Target, bacterial adenylate kinase: MVHIHVMGASGSGTTSLGHALAERLDIAHLDTDDFFWMPTDPPFTTPRNADERIRLLLEEAARHDGWVLSGSALKWGGPLEPLYDLILFLRIEPGLRMARIRVREIARYGNRIGPGGDMEVKSGEFQEWAASYETAGPEGRSLAAHEQWLDTQTAPVLRLDSSRDIDDLVAEALLHPAITAGAVRRRP
Binder, starting design: SKVEELREELKRFRKQAGELIEELEEIAKKASGENKKFIKKQIKSVIKMFKKVYKKMKKELKEAEKQ

The predicted pose of the binder on its target:
Amino acid sequence: MVHIHVMGASGSGTTSLGHALAERLDIAHLDTDDFFWMPTDPPFTTPRNADERIRLLLEEAARHDGWVLSGSALKWGGPLEPLYDLILFLRIEPGLRMARIRVREIARYGNRIGPGGDMEVKSGEFQEWAASYETAGPEGRSLAAHEQWLDTQTAPVLRLDSSRDIDDLVAEALLHPAITAGAVRRRP
Amino acid sequence: SKVEELREELKRFRKQAGELIEELEEIAKKASGENKKFIKKQIKSVIKMFKKVYKKMKKELKEAEKQ
């Protein structure tokens, strides 16, 4: 079965596409946020130890013949990289991306990100750093860093504009030879 | 062509922007008290952001159409 990695900037829609693609292929959907973060209140604030992240992710991946991994594992996902059959790299207009991030922050935290809230500073800092994705250097989670990482990968890369309808993105991904060959092999 | 690409980008932007505003409106509908008031203020901020981006995209399209 196929192993697909869907990656891109925060707010590029990797989780939504990953879920839709996995559902269509009837394979597992894995998301890096489930391994990166400890389950705390507020959520998405306490990183898990890096060695633990990759250990748990490899254990869960091994439970499934095929999977789609959505999200970035740029500096901690190395052991999984030889397993990728296809990488989807999502890009989207920065204004849309930042609006998607704002909507997600509101959905996650509500008025805790507003004036005087306990998430005000952390959410503001996150959004500022996310806004620099296209212009920042390669040291962090940036376009430069993602492009450098992609240059090191042997798996084929399909580049997609994630402002398109999710059904159209899934349809295009399903036509890729890395998936088509796997689907044929599974139908005796 | 460059013009056709920019027209498609503008069309997709409008569609995606509308969907995001609808999502925020649904979140506000389910919220109450200070949280609802905060979310409604955020909707106004997001609309202002979209208007700024849309204006920039339209200017770029207008310039491309003159080529």
């Amino acid at each position: 079965m196929v192993h697909i990695h869907v990656m891109g900037a925060s707010g590029s829609g990797t989780t939504s596409l990953g879920h839709a693609l996995a559902e269509r292929l009837d394979i597992a959907h894995l998301d890096t946020d489930d391994f990166f973060w400890m389950p705390t209140d507020p959520p998405f604030t306490t990183p898990r130890n890096a060695d633990e992240r990759i250990r748990l992710l490899l254990e869960e991946a091994a439970r499934h013949d095929g999977w789609v991994l959505s999200g970035s594992a740029l500096k901690w996902g190395g052991p999984l990289e030889p397993l990728y059959d296809l990488i989807l790299f999502l890009r989207i207009e920065p204004g849309l991306r930042m609006a998607r991030i704002r909507v997600r922050e509101i959905a996650r935290y509500g008025n805790r990100i507003g004036p005087g809230g306990d998430m005000e500073v952390k959410s503001g800092e996150f959004q500022e750093w996310a806004a620099s994705y296209e212009t920042a250097g390669p040291e962090g989670r940036s376009l430069a860093a993602h492009e450098q990482w992609l240059d090191t990968q042997t798996a084929p890369v399909l580049r997609l504009d994630s402002s398109r309808d999710i059904d159209d993105l899934v349809a295009e991904a399903l036509l890729h030879p890395a998936i088509t060959a796997g689907a044929v092999r599974r139908r005796p | 062509s460059k013009v056709e690409e920019l027209r498609e980008e503008l069309k997709r932007f409008r569609k995606q922007a509308g969907e995001l505003i609808e999502e925020l409106e649904e979140i506000a509908k389910k919220a109450s008290g200070e949280n609802k008031k905060f979310i409604k203020k955020q909707i106004k901020s997001v609309i202002k952001m979209f208007k700024k981006v849309y204006k920039k995209m339209k200017k770029e399209l207008k310039e491309a159409e003159k080529q």
Every structure and every effect on binding described here comes from a prediction model, not from a laboratory measurement.

Problem: The incumbent is, for now, the starting design. Its L24, in the binder's first helix, packs against the target's V103 and I106. Its F38, in the second helix, packs against the target's G110, N111, I113 and G114. Assess whether the paired edit L24→Y, F38→T damages binding to the target.
Solution: It does; predicted binding suffers badly. The model no longer settles on a way to dock the binder, so there are no new contacts to read. A likely reason is that small, partly polar threonine can't stand in for a broad aromatic ring, though neither edit can be blamed for certain. The incumbent stays.

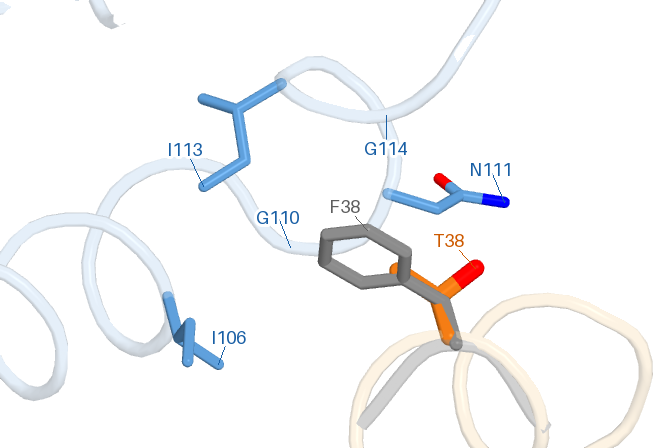
F38→T laid onto the earlier design's pose, with the old side chain gray, the new one orange and the target's I106, G110, N111, I113 and G114 blue. The close-ups each come from a single predicted structure, whose polar contacts are dashed; only those that persist from model to model count as bonds in the text.

Problem: L10, in the first helix, has no steady contact with the target. S45, midway along the second, hydrogen-bonds to the target's R102. Evaluate L10→I with S45→I: better binder, worse binder, or equivalent?
Solution: Better binder, by prediction. I45 gives up the hydrogen bond and packs against R102 instead, while I10 still touches nothing steadily. Nearby, M49 gains the target's M98 and R12 loses its packing on S163. Isoleucine's extra bulk probably covers the long arginine side chain better than serine does, but the two edits aren't tested apart. Both carry forward into the incumbent.

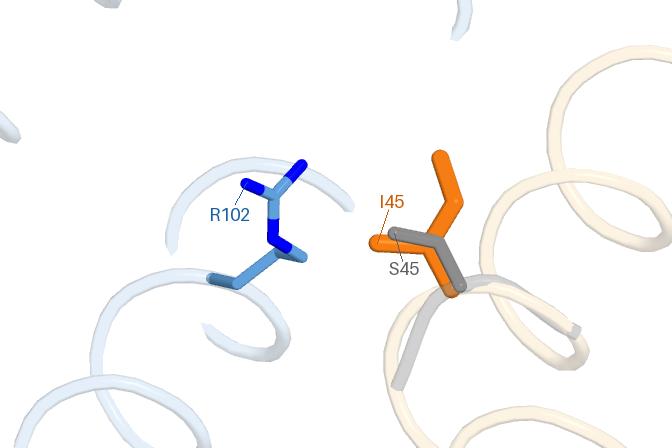
S45→I beside the target's R102.

Problem: F13, in the first helix, packs on the target's L96. Up, down, or flat: predicted binding after F13→L?
Solution: Up, in the model. Yet L13 has no steady contact of its own, and the binder's E9 now sits close to the target's D161, two negative charges that should repel if anything. The contacts don't explain this gain. The edit is made alone, though, so the predicted improvement belongs to it, and L13 joins the incumbent.

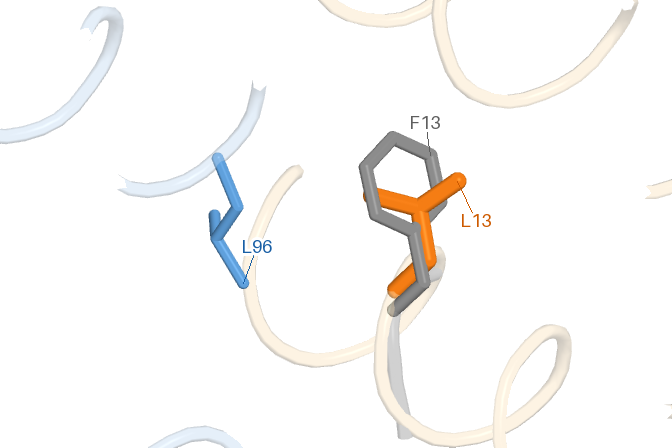
F13→L beside the target's L96.

Problem: Four edits come together: R12→N, E23→I, N35→F and F38→W. On the first helix, R12 forms a salt bridge with the target's D161, hydrogen-bonds to S163 and packs on R164, while E23 packs on V103. On the second, N35 packs on N111 and hydrogen-bonds to its backbone, and F38 covers G110, N111, I113 and G114. Does this variant hold on to the target more tightly?
Solution: Seemingly not; its predicted grip stays similar. N12 packs on S163 and R164 but has no salt bridge. I23 stays on V103, F35 packs on G110 and N111, and W38 leaves those two for I106 and P115, keeping I113 and G114. Added hydrophobic packing may offset the lost charge pairing. None of the four is kept.

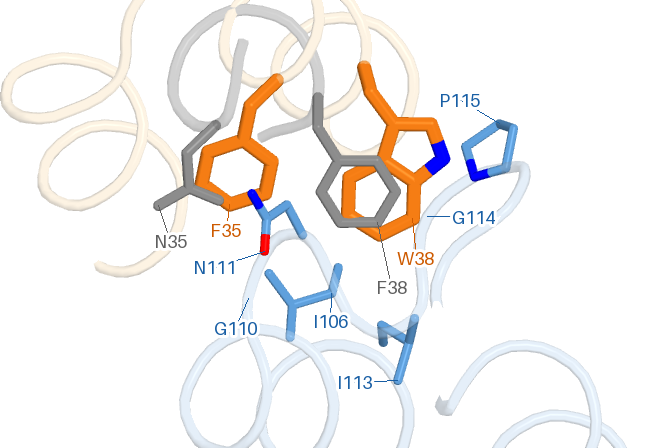
F38→W and N35→F beside the target's I106, G110, N111, I113, G114 and P115.

Problem: I'm deciding whether to order the E34→D, I39→L, I45→L, V53→M variant of this binder. All four sites are on the second helix: E34 grazes the target's N111, I39 grazes I106, I45 packs on R102, and V53 packs on E93 and G95. Does it bind the target better or worse than the incumbent?
Solution: Worse; predicted binding drops a long way. D34 loses its slight touch, L39 still only grazes I106, L45 now merely skims R102, and M53 swaps E93 for L96 while keeping G95. The thinner cover on R102 may be part of the cause, but four edits moved at once. The incumbent stays.

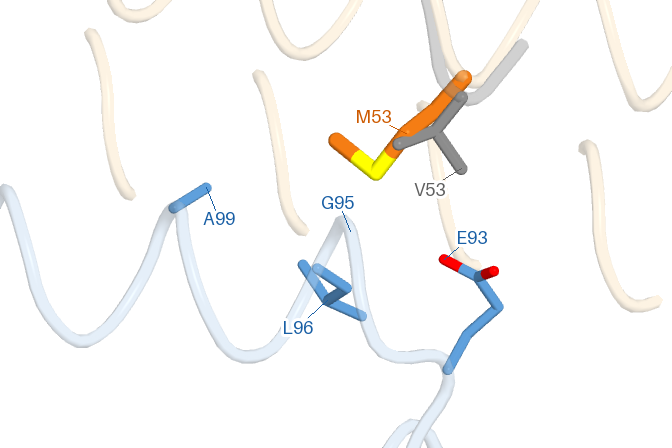
V53→M beside the target's E93, G95, L96 and A99.

Problem: E9, near the start of the first helix, sits close to the target's D161, like charge facing like. N35, early in the second, packs on N111 and hydrogen-bonds to its backbone. Assess whether E9→K with N35→F damages binding to the target.
Solution: It doesn't; predicted binding is stable. K9 only brushes D161 despite its opposite charge. F35 packs on G110 and N111, while the neighboring F38 comes off both and reaches P115. The new ring may simply take over surface that F38 already covered, leaving little net gain. Neither edit is adopted.

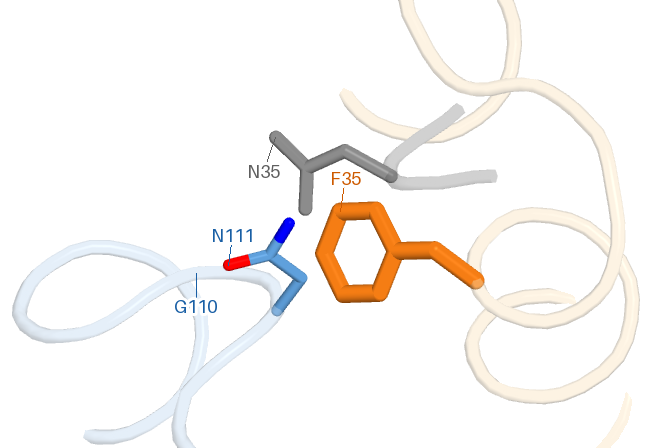
N35→F beside the target's G110 and N111.

Problem: L20, in the first helix, packs on the target's A99, R100 and V103. V46, facing it from the second helix, packs on R102. Evaluate L20→Q with V46→L: better binder, worse binder, or equivalent?
Solution: Worse binder, by prediction. Q20 keeps R100 and V103 but loses A99, and L46 moves from R102 to A99 and V103. Polar glutamine probably suits the nonpolar part of this patch less well than leucine, though the shift at 46 could matter too. The incumbent stays.

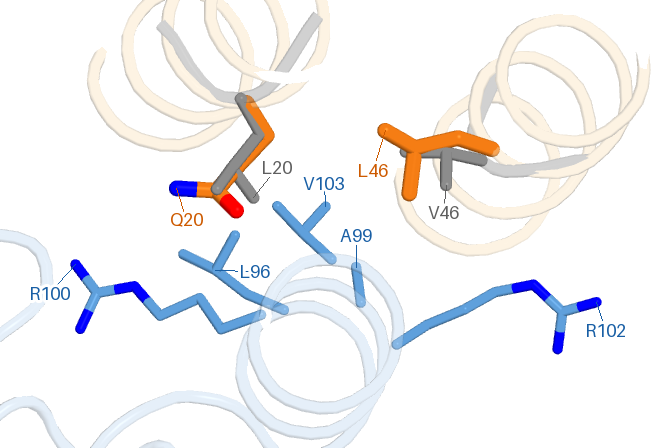
L20→Q and V46→L beside the target's L96, A99, R100, R102 and V103.

Problem: The next design combines R12→D, F38→W, F50→L and M57→W. R12 has its salt bridge to the target's D161, its hydrogen bond to S163 and its packing on R164. F38 packs on G110, N111, I113 and G114. Further along the second helix, F50 packs on L96 and A99, and M57 on E93. Up, down, or flat: predicted binding after these edits?
Solution: Up. D12 packs on R164 and D165 and hydrogen-bonds to D165's backbone, though it lies near the like charges of D165 and D168. W38 spans I106, I113, G114 and P115. L50 keeps A99 only. W57 packs on E93 and S163 and hydrogen-bonds to E93. Elsewhere L13 now reaches L96, while N35 loses its hydrogen bond. The two broad tryptophans plausibly add buried surface, but the gain belongs to the set. All four edits carry forward.

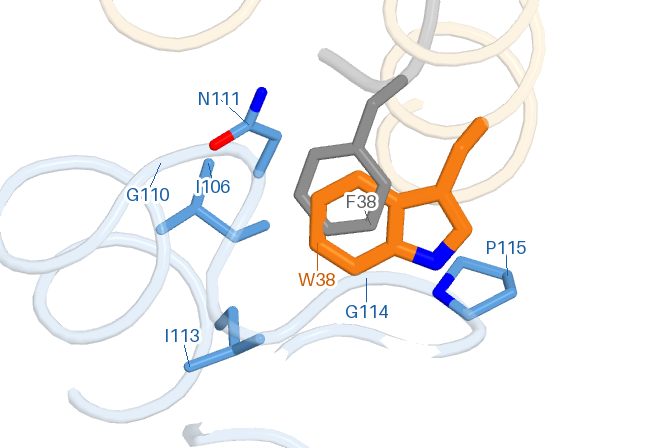
F38→W beside the target's I106, G110, N111, I113, G114 and P115.

Problem: Near the end of the second helix, V53 packs on the target's E93 and G95, and K56 packs on E93 and forms a salt bridge with it. Does the V53→A, K56→I variant hold on to the target more tightly?
Solution: Seemingly not; its predicted grip loosens. A53 keeps only G95, and I56 just grazes E93. Uncharged isoleucine can't pair with an acidic residue, which probably counts against it, although the smaller side chain at 53 may contribute. The incumbent stays.

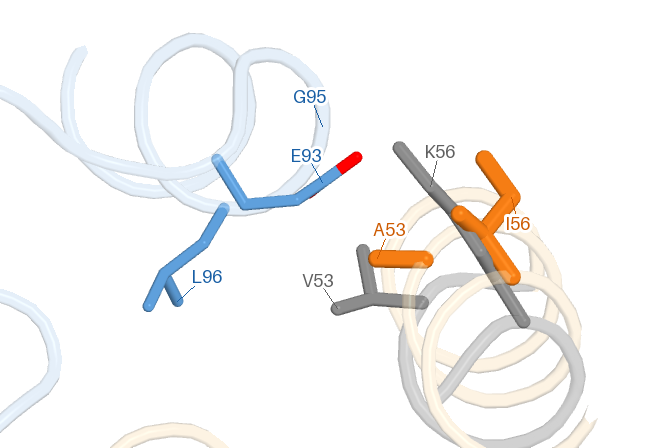
V53→A and K56→I beside the target's E93, G95 and L96.

Problem: I'm deciding whether to order the N35→T, W38→D variant of this binder. N35 packs on the target's N111, and W38 packs on I106, I113, G114 and P115. Does it bind the target better or worse than the incumbent?
Solution: Worse; predicted binding falls far. The model finds no docking it can trust, so no contacts can be compared. A charged aspartate is likely a poor replacement for a large ring among mostly nonpolar neighbors, though T35 changes at the same time. Neither edit is kept.

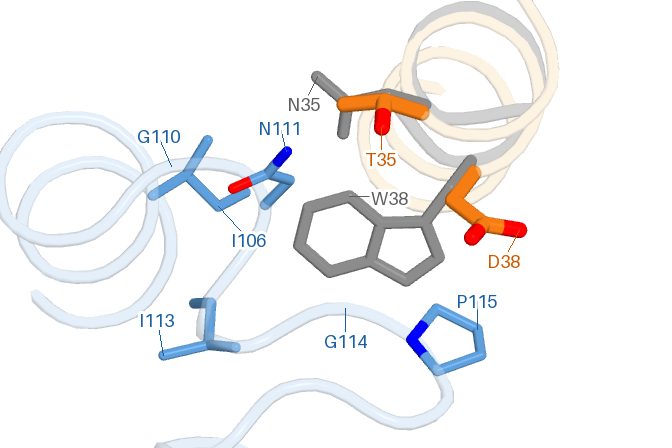
W38→D and N35→T laid onto the earlier design's pose, beside the target's I106, G110, N111, I113, G114 and P115.

Problem: W57 hydrogen-bonds to the target's E93 and packs on both E93 and S163. Assess whether W57→F damages binding to the target.
Solution: It doesn't; predicted binding is stable. F57 still packs on E93 but loses the hydrogen bond and S163, and K56 no longer packs on E93. With only one edit made, the reading is fairly clean: an aromatic ring seems to be enough here, with or without the hydrogen bond. The incumbent keeps its tryptophan.

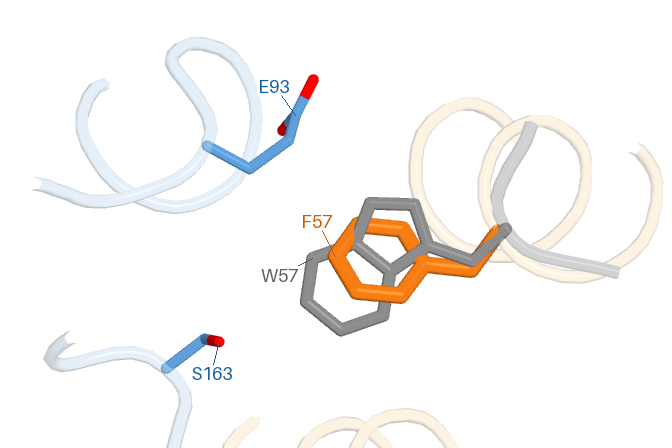
W57→F beside the target's E93 and S163.

Problem: L24, in the first helix, packs on the target's V103 and I106. Evaluate L24→M: better binder, worse binder, or equivalent?
Solution: Equivalent, by prediction. M24 packs on the same two residues, as might be expected from a nonpolar side chain of similar size. The incumbent keeps leucine.

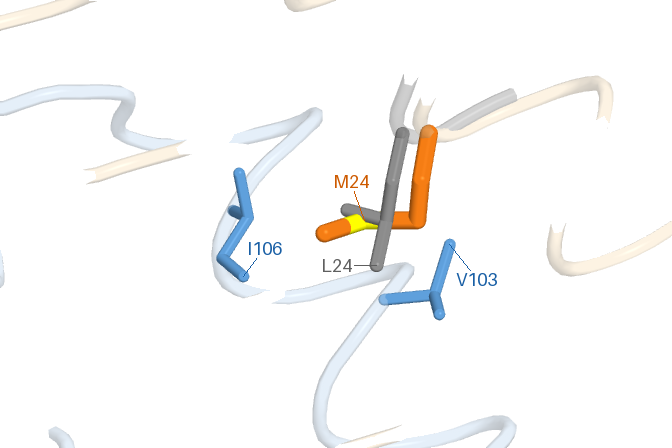
L24→M beside the target's V103 and I106.

Problem: The same L24 is now cut back, as L24→A, together with E9→D; E9 lies near the like charge of the target's D161. Up, down, or flat: predicted binding after both edits?
Solution: Flat. A24 keeps V103 but is too short to hold I106, and D9 only grazes R164. Meanwhile the binder's I39 packs on I106 and V46 on R102, which may make up for the lost contact. The incumbent stays.

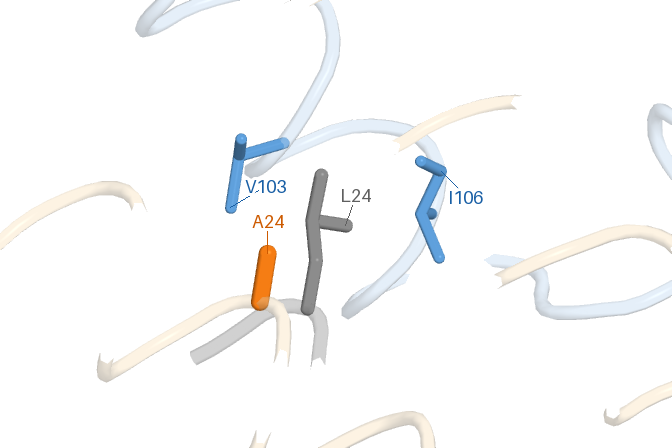
L24→A beside the target's V103 and I106.

Problem: K15, in the first helix, forms a salt bridge with the target's D165, and N35 packs on N111. Does the K15→V, N35→D variant hold on to the target more tightly?
Solution: Seemingly not; its predicted grip loosens. V15 touches nothing steadily, while D35 packs on N111 and hydrogen-bonds to it. W57 also loses its hydrogen bond to E93. The missing salt bridge is the likelier cause, since position 35 keeps its contact, but the pair isn't separated. The incumbent stays.

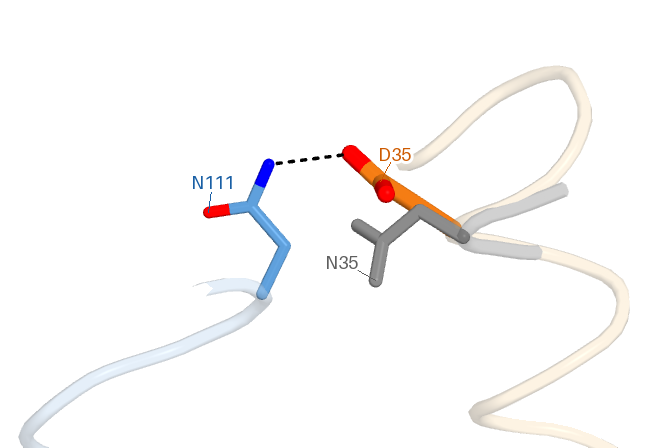
N35→D beside the target's N111.

Problem: I'm deciding whether to order the R14→E, Q42→N variant of this binder. R14 has no steady contact; Q42, in the second helix, hydrogen-bonds to the target's R102 and packs on I106. Does it bind the target better or worse than the incumbent?
Solution: Neither; it's predicted to be about the same. E14 still touches nothing steadily, and N42 keeps both of the old contacts, plausibly because it carries the same amide group on a shorter chain. Neither edit is adopted.

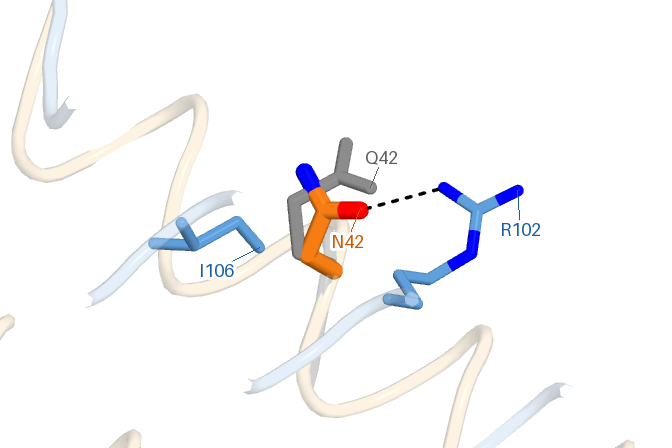
Q42→N beside the target's R102 and I106.

Problem: Four edits again: D12→E, K15→S, E23→Y and M49→F. D12 packs on the target's R164 and D165 and hydrogen-bonds to D165's backbone, with D165 and D168 close by as like charges. K15 has its salt bridge to D165, E23 packs on V103, and M49 packs on M98 and A99. Assess whether this set damages binding to the target.
Solution: It does; predicted binding suffers badly. E12 loses its packing and hydrogen bond and is left near D168, and S15 touches nothing steadily. Y23 adds A107 and F49 adds G95, yet I45 comes off R102. Losing the positive charge beside D165 probably hurts, though the set can't be untangled. The incumbent stays.

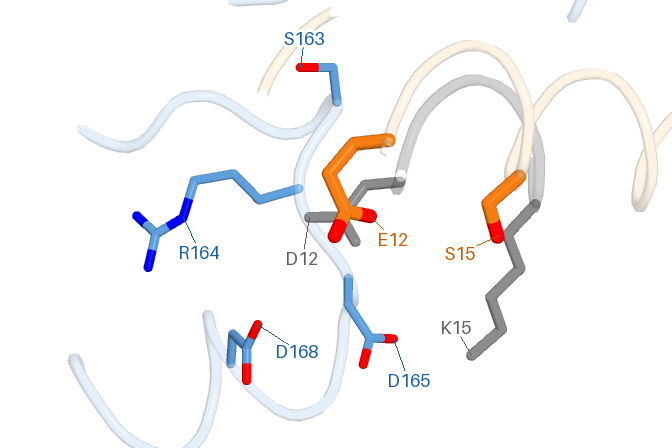
D12→E and K15→S beside the target's S163, R164, D165 and D168.

The overall best is therefore the incumbent formed by R12→D, F38→W, F50→L and M57→W on top of L10→I, S45→I and F13→L. It is predicted to bind far better than the starting design, with a confidently modelled interface.
Final design: SKVEELREEIKDLRKQAGELIEELEEIAKKASGENKKWIKKQIKIVIKMLKKVYKKWKKELKEAEKQ

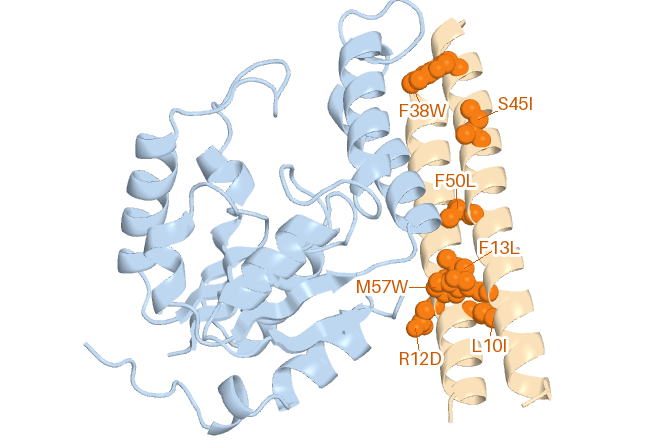
The whole final complex, target pale blue and binder pale orange, with the side chains that differ from the start as orange spheres.

What does this target want from a binder? The predictions favor a large aromatic at 38, against I106, I113, G114 and P115; both designs that put a small or charged residue there collapse, each with a second edit alongside. They favor an aromatic at 57 beside E93, where phenylalanine does as well as tryptophan. Nonpolar side chains suit 20 and 24, with 24 forgiving about size. Isoleucine at 45 looks like a good cover for R102, and valine at 53 is best left alone, though both readings rest on combined edits. Leucine beats phenylalanine at 13, the clearest single gain and the least explained.

Charge matters at the edges. Lysines at 15 and 56 answer the acidic D165 and E93, and every design that removes either is predicted to be worse, always with other edits present. Position 12 stays open: aspartate belongs to the best design, but its set is never split. Positions 9 and 42 tolerate change, and 35 accepts phenylalanine without gaining from it. Above all, avoid polar or charged residues where the binder meets the target's nonpolar surface, and avoid giving up the lysines that face its acids.